# Designing a nanobody against a DUF3223 domain

The nanobody covers a patch where strand, loop and helix meet, a surface that mixes hydrophobic and positively charged side chains. The target is a DUF3223 domain-containing protein from Pseudomonadota, and the sequence may represent just one domain. All structures and binding effects described here come from computation, and none has been measured in a laboratory.

Target sequence: MAKKPFSLANGRSWSTRQEAIAHFTEMLGRYKVDETVPQGTDHDDLLALLQHYDRDVPQGQETKIGIGVERFAKGQCRGEGFTRPCFFVHRADGSSDDFSFIKAVRS

Starting nanobody: QVQLQESGGGLVEAGGSLRLSCLGSGLTDDIEATGWFRQAPGKEREFVASILWYGDSTNYADSVKGRFTISRDNAKNTVYLQMSSLKPEDTAVYYCAGDLGKGRTVWGQGTQVTVSS

Computed backbone of the complex, before any changes:
Amino acid sequence: MAKKPFSLANGRSWSTRQEAIAHFTEMLGRYKVDETVPQGTDHDDLLALLQHYDRDVPQGQETKIGIGVERFAKGQCRGEGFTRPCFFVHRADGSSDDFSFIKAVRS
Amino acid sequence: QVQLQESGGGLVEAGGSLRLSCLGSGLTDDIEATGWFRQAPGKEREFVASILWYGDSTNYADSVKGRFTISRDNAKNTVYLQMSSLKPEDTAVYYCAGDLGKGRTVWGQGTQVTVSS
Repeated sequence: MAKKPFSLANGRSWSTRQEAIAHFTEMLGRYKVDETVPQGTDHDDLLALLQHYDRDVPQGQETKIGIGVERFAKGQCRGEGFTRPCFFVHRADGSSDDFSFIKAVRS
Repeated sequence: QVQLQESGGGLVEAGGSLRLSCLGSGLTDDIEATGWFRQAPGKEREFVASILWYGDSTNYADSVKGRFTISRDNAKNTVYLQMSSLKPEDTAVYYCAGDLGKGRTVWGQGTQVTVSS
């Protein structure tokens, strides 16, 4: 299926958004729950993705980056009886939040 | 709006097999994961199995491990539950669920599975 290319400010690019989603899907699969993403390529890709995601957040509304990213980690997102693995951002002020790389790529 | 519709329920003898299907329609790009839950009369709804919409991660309740397999076909917007070695204890209404993130879950209307002795 022909789609628009997708690029991040760190120089990473893919021919389609589906390929970008596959990149982050594979990345998530390499970590264990509660594992911190080390500084390096994965960290840089996640940061660039959140910068992309946050670019359109209206002024005065909360962003995923917030006050600044300290680290990323794999965690468990919990819902109504429903648990799935996902990435978490841990911010410089000690706060954290989960985020969807699928929604970020499609934003 | 995402809508989910289950099918494939019915009456089956113990030891038999049945495949449930869950067809998604609407804005399915919002789905993070899908799964199956079940509710027997007089009991609380319980988790059965889940699968990420993108990726290989699956989870199963201990009571169904080795007997049930969840899978998906994103081209058809469909999630499957292959049930094998069915027991009378598996009798329940089976619900498809979609995790949309941010605490939001969408549910199908359910399909009855009845396992006779």

Residues are numbered sequentially along each chain, without an antibody numbering scheme. Mutations are always in the nanobody. Each mutant is compared with the parent, the best design so far, which is initially the starting sequence.

## CDR1 and CDR3 around the target's Phe82 and Arg84

Problem: What do Asp30→Ser and Ala33→Glu do together in CDR1?

Solution: The mutant scores far below the parent and is set aside. In the parent, the backbone of Asp30 hydrogen-bonds to the target's Lys103, while Ala33 rests against the target's Phe82 and Arg84. The mutant has no reliable placement, so its contacts are unknown. Glutamate may crowd the space around the alanine, but this pair cannot separate the two effects.

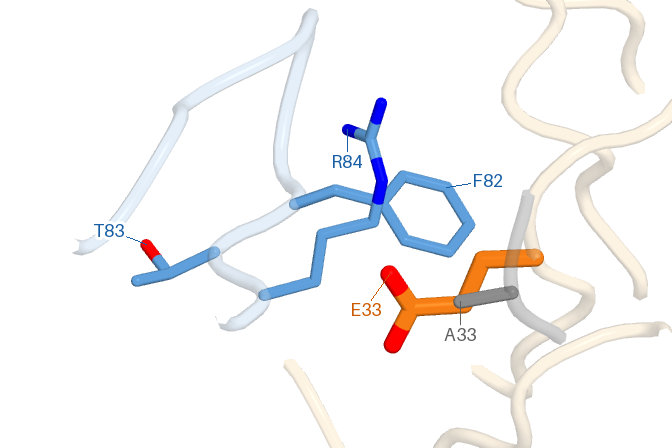
Ala33→Glu near the target's Phe82, Thr83 and Arg84, with the old side chain gray, the new one orange and target residues blue. In every panel, a dashed line is a polar contact in that particular model; the description keeps to bonds found in a majority of the models.

Problem: How does Glu32→Asn in CDR1 fare alongside Lys102→Tyr in CDR3?

Solution: Predicted affinity decreases sharply, and the parent stays. Glu32 lies against the target's Arg84, forms salt bridges with it and with Lys103, and hydrogen-bonds to the target's Ser100. The nanobody's Lys102 has no lasting contact. The mutant's position is uncertain, and losing the glutamate's charge is a plausible cause, though neither mutation is isolated here.

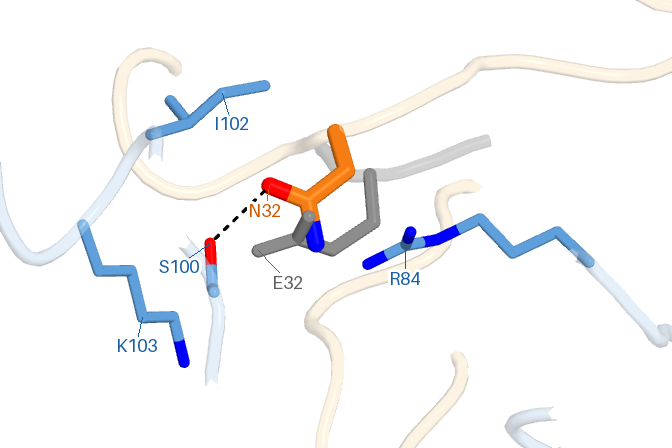
Glu32→Asn beside the target's Arg84, Ser100, Ile102 and Lys103.

Problem: What follows from Asp99→Ser in CDR3?

Solution: This mutant is predicted to bind much worse. The nanobody's Asp99 touches the target's Phe82 and forms a salt bridge with Arg84. Serine remains polar but cannot supply that ion pair, which probably explains why no dependable complex emerges.

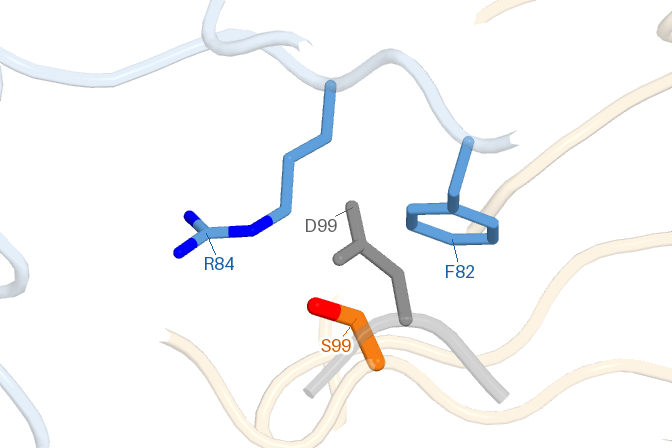
Asp99→Ser with the target's Phe82 and Arg84.

Problem: And if Asp99→Ala is combined with Thr34→Leu in CDR1?

Solution: The modelled interaction gets far weaker, leaving the parent in place. Thr34 only grazes the target's Phe82, and the mutant's arrangement is too uncertain to show what leucine does there. Alanine, like serine, removes the charge facing Arg84. That could account for the result without any contribution from leucine.

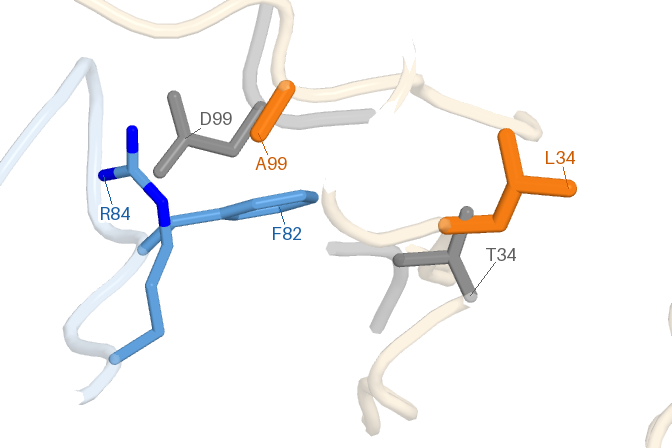
Asp99→Ala and Thr34→Leu near the target's Phe82 and Arg84.

## CDR2, CDR1 and the base of CDR3 along strand and helix

Problem: What is the effect of Leu52→Glu in CDR2?

Solution: Predicted affinity is much lower, and the nanobody finds no clear position on the target. Leu52 lies against the target's Arg84 and Pro85. An acid near arginine might seem attractive, but the leucine probably serves to cover the proline ring and the hydrocarbon stem of the arginine. A carboxylate would pay a price for shedding water there.

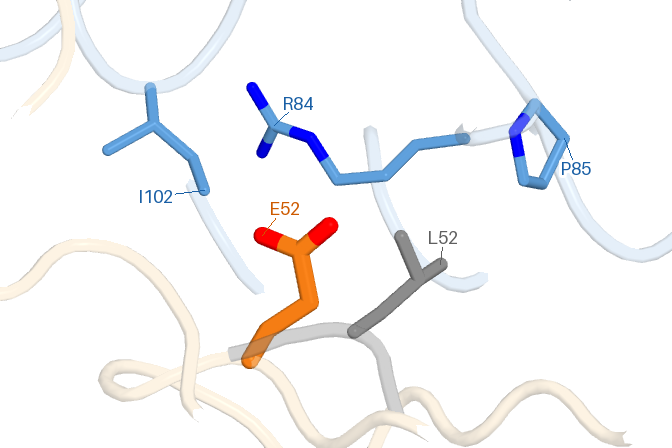
Leu52→Glu near the target's Arg84, Pro85 and Ile102.

Problem: How do Asp29→Leu in CDR1 and Ala97→Pro at the base of CDR3 compare with the parent?

Solution: Together they score well below it. Asp29 sits against the target's helical Arg106, and Ala97 just brushes Phe82. No trustworthy arrangement is available for the mutant. Leucine removes a negative charge near an arginine, while proline restricts the backbone and removes its amide hydrogen, so either could be responsible.

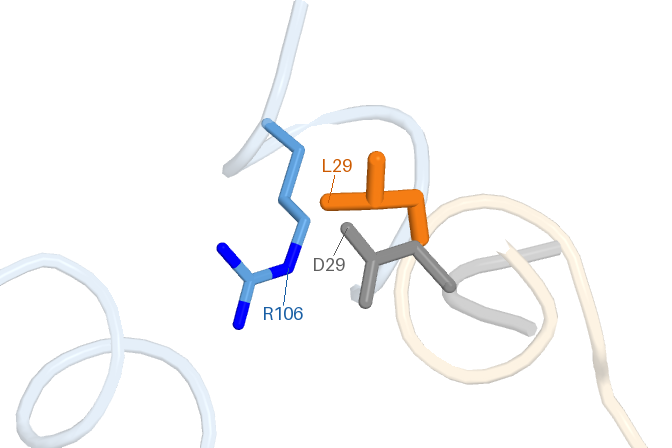
Asp29→Leu beside the target's Arg106.

Problem: What does Ala33→Glu do by itself?

Solution: It is predicted to bind far worse, again without a well-defined complex. This mutation alone is therefore enough for a loss like the one seen when it accompanies Asp30→Ser. The alanine's methyl group fits against the target's Phe82 and Arg84. A longer, charged side chain probably lacks room there, despite the nearby positive charge.

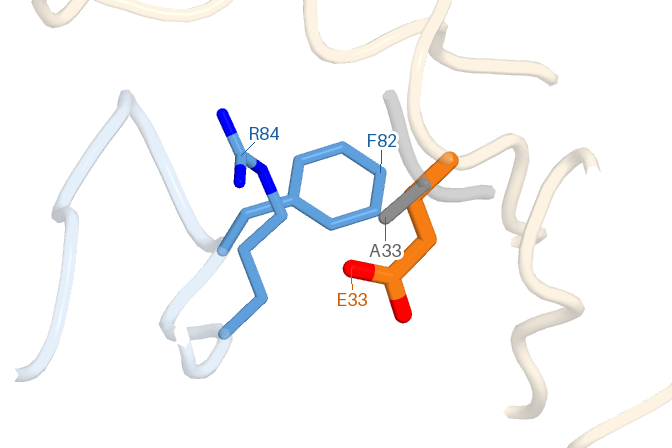
Ala33→Glu next to the target's Phe82 and Arg84.

Problem: What about Glu32→Asn by itself?

Solution: The modelled interaction becomes much weaker, and the binding geometry is unresolved. Asparagine can make hydrogen bonds, but it is shorter than glutamate and neutral, so it cannot replace the salt bridges to the target's Arg84 and Lys103. The earlier pair's loss thus says little about the nanobody's Lys102→Tyr.

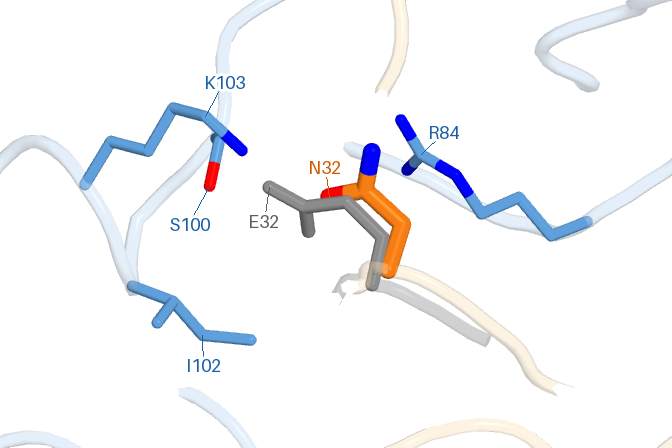
Glu32→Asn, with the mutant overlaid on the parent's pose, near the target's Arg84, Ser100, Ile102 and Lys103.

## The CDR loops and the target's helices

Problem: How does the design respond to Gly103→Gln in CDR3?

Solution: Predicted affinity is essentially unchanged, and the mutation is not carried forward. Neither the nanobody's glycine nor the glutamine keeps a steady contact with the target. The loop appears to accommodate a side chain here without gaining anything from it.

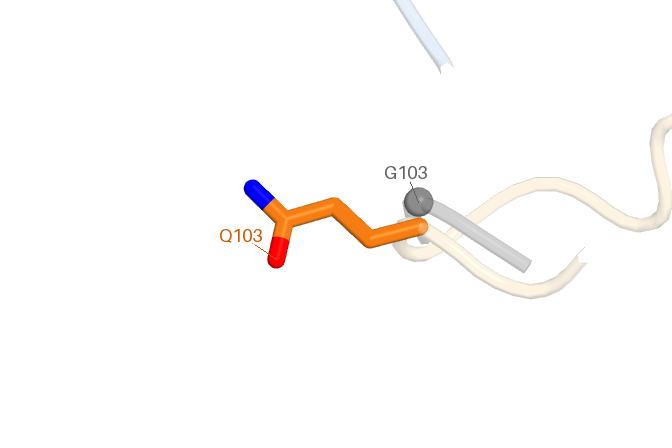
Gly103→Gln, with no target residue close enough to be drawn.

Problem: What happens with Tyr54→Ser in CDR2 plus Leu100→Ile in CDR3?

Solution: The pair scores far below the parent. Tyr54 nestles against the target's Ile21 and Ile102 and hydrogen-bonds to Arg106. The nanobody's Leu100 bonds through its backbone to the target's Lys103. Serine gives up the ring's broad surface, and isoleucine's branching could shift the backbone, but with no credible pose for the mutant both ideas remain conjecture.

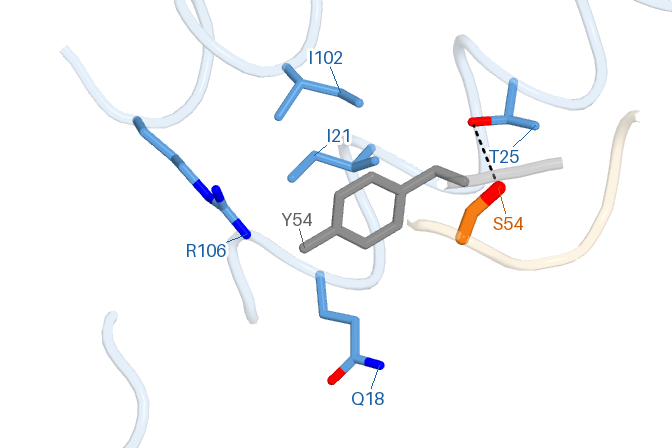
Tyr54→Ser near the target's Ile21, Thr25, Ile102 and Arg106.

Problem: What does Glu32→Leu do in CDR1?

Solution: Predicted affinity drops steeply, and no consistent docking remains. Leucine could in principle lie along the target's Arg84, but it offers neither the salt bridges nor the hydrogen bond to the target's Ser100. With both polar and hydrophobic neutral replacements losing, negative charge looks like the key property.

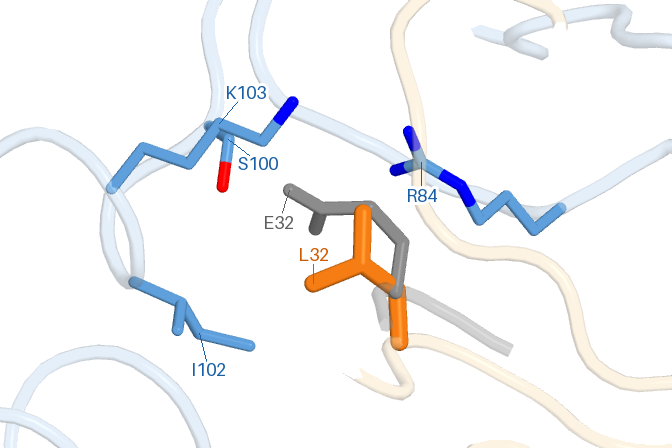
Glu32→Leu among the target's Arg84, Ser100, Ile102 and Lys103.

Problem: What comes of Asp30→Lys in CDR1?

Solution: The mutant is predicted to bind much worse and cannot be placed with confidence. Asp30 reaches the target's Lys103 through its backbone, which lysine also possesses, so that contact alone does not explain the result. A long, positive side chain may be repelled by the target's Lys103 and Arg106.

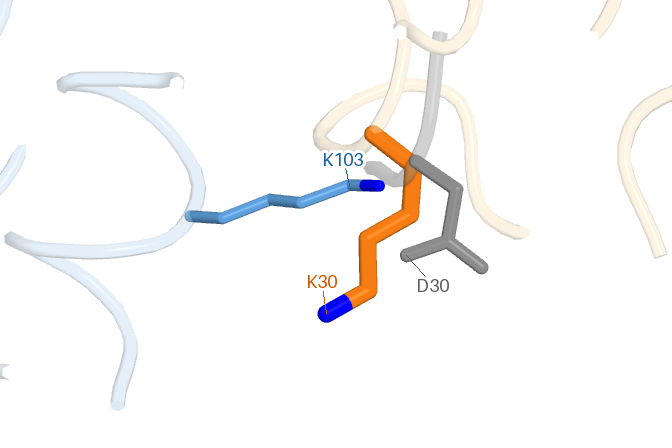
Asp30→Lys beside the target's Lys103.

Problem: How does Tyr54→Leu fare in CDR2?

Solution: The modelled interaction is far weaker, with no settled orientation, so the starting design remains the parent. Leucine is hydrophobic but lacks tyrosine's reach, flat ring and hydroxyl. Taken with the serine mutant, this suggests that spanning the target's Ile21 and Ile102 takes more than a small or aliphatic side chain.

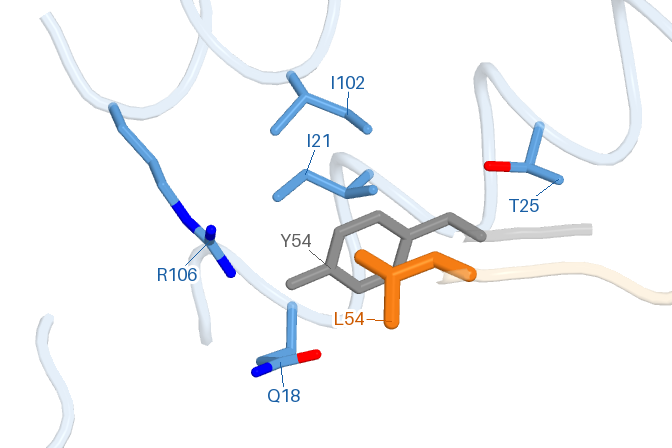
Tyr54→Leu facing the target's Ile21, Thr25, Ile102 and Arg106.

## Positions 30, 34 and 52 near the target's Lys103 and strand

Problem: What do Asp30→Ser and Thr34→Val do together in CDR1?

Solution: This mutant scores above the parent and replaces it. Ser30 keeps the backbone hydrogen bond to the target's Lys103, and Val34, close to threonine in shape, still only skims Phe82. Elsewhere, the nanobody's Ser57 comes to rest on the target's Pro85, while Ala33 loses contact with Arg84 and Tyr54 loses its hydrogen bond to Arg106. These shifts hint at a small reseating but do not clearly explain the gain, and neither mutation can be credited alone.

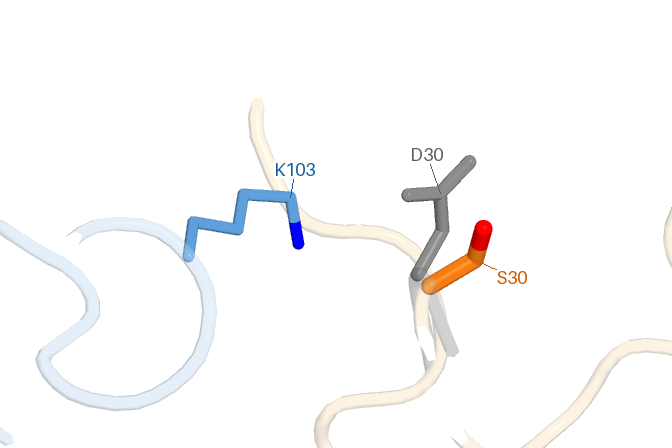
Asp30→Ser beside the target's Lys103.

Problem: On this parent, what follows from Val34→Met with Leu52→Glu?

Solution: Predicted affinity decreases greatly, and both mutations are dropped. The parent's light contact between Val34 and the target's Phe82, and Leu52's hold on Arg84 and Pro85, give way to an ill-defined complex. Leu52→Glu causes a large loss on its own in the starting design, so methionine's role cannot be judged.

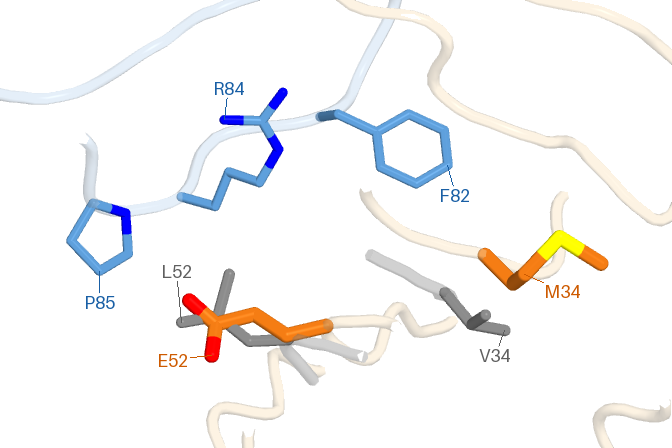
Leu52→Glu and Val34→Met near the target's Phe82, Arg84 and Pro85.

## CDR3 and the target's loops

Problem: What does Lys102→Tyr do in the parent carrying Ser30 and Val34?

Solution: The mutant is predicted to bind better and becomes the parent. Where the lysine has no stable partner, Tyr102 lies against the target's Lys64, Phe99 and Lys103 and hydrogen-bonds to the backbone of the target's Ser100. Its ring suits both a phenylalanine and the hydrocarbon stems of lysines, and removing a positive charge here may also help. The earlier pairing with Glu32→Asn probably masked this benefit.

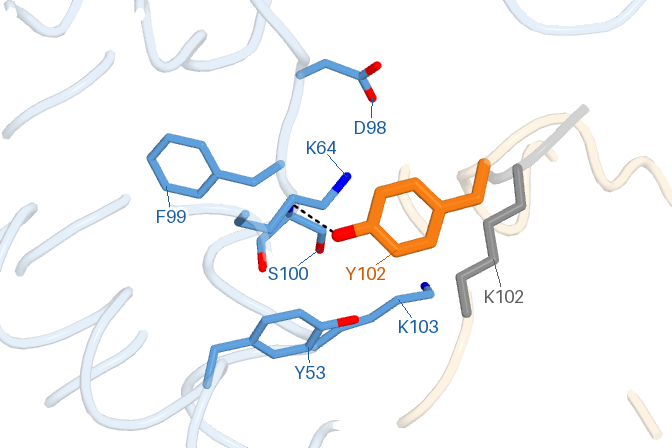
Lys102→Tyr among the target's Lys64, Phe99, Ser100 and Lys103.

Problem: What is the result of Tyr102→Gln with Thr105→Arg in CDR3?

Solution: Predicted affinity is far lower, and the parent is kept. Gln102 retains none of the tyrosine's steady contacts. Arg105, like the threonine, touches the target's Glu80 and hydrogen-bonds to its backbone, and it adds a salt bridge to that residue. Meanwhile the target's Lys103 loses its hydrogen bond from the nanobody's Ser30 and its salt bridge with Glu32. The new ion pair apparently cannot offset these losses, although the two mutations are not separated.

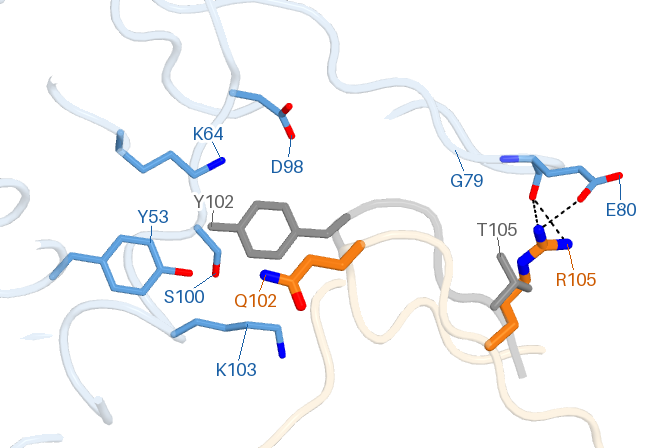
Tyr102→Gln and Thr105→Arg near the target's Lys64, Glu80, Ser100 and Lys103.

## What this target wants from a binder

The best design carries Asp30→Ser, Thr34→Val and Lys102→Tyr. It scores far above the starting nanobody, and its predicted interface is moderately confident.

Final nanobody: QVQLQESGGGLVEAGGSLRLSCLGSGLTDSIEAVGWFRQAPGKEREFVASILWYGDSTNYADSVKGRFTISRDNAKNTVYLQMSSLKPEDTAVYYCAGDLGYGRTVWGQGTQVTVSS

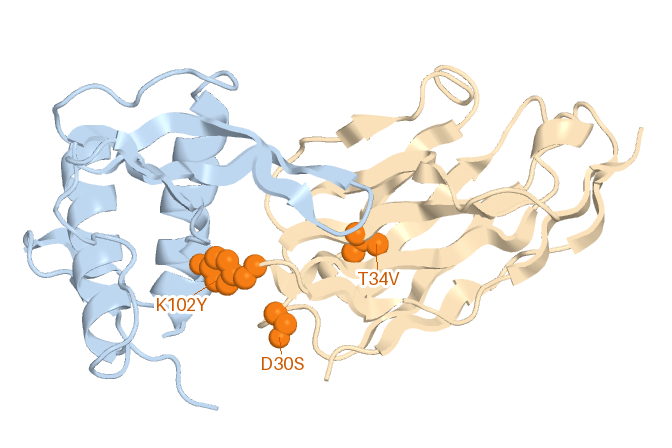
The whole final complex, with the target pale blue, the nanobody pale orange and the side chains that differ from the start shown as orange spheres.

The predictions favor acids at nanobody positions 32 and 99, where Glu32 pairs with the target's Arg84 and Lys103 and Asp99 pairs with Arg84. In the final model, Asp29 also forms a salt bridge with the target's Arg106. The backbones of the nanobody's Ser30 and Leu100 hold the target's Lys103, and Thr105 meets its Glu80.

Around these charges, the predictions favor well-fitted nonpolar surface. The nanobody's Leu52 covers the target's Arg84 and Pro85, while Phe37, Phe47 and Ser50 gather around its Phe82. Tyrosine is preferred at position 54, against the target's Ile21, Thr25 and Ile102, and at position 102, against its Lys64, Phe99 and Lys103. Serine at 30 and valine at 34 are supported as a pair.

The changes to avoid, on these predictions, are neutralizing nanobody position 32 or 99, putting lysine at 30, and giving up either tyrosine ring. Glutamate at 33 or 52 is also disfavored: even on this positively charged patch, an acid seems useful only where it has room and can reach a partner.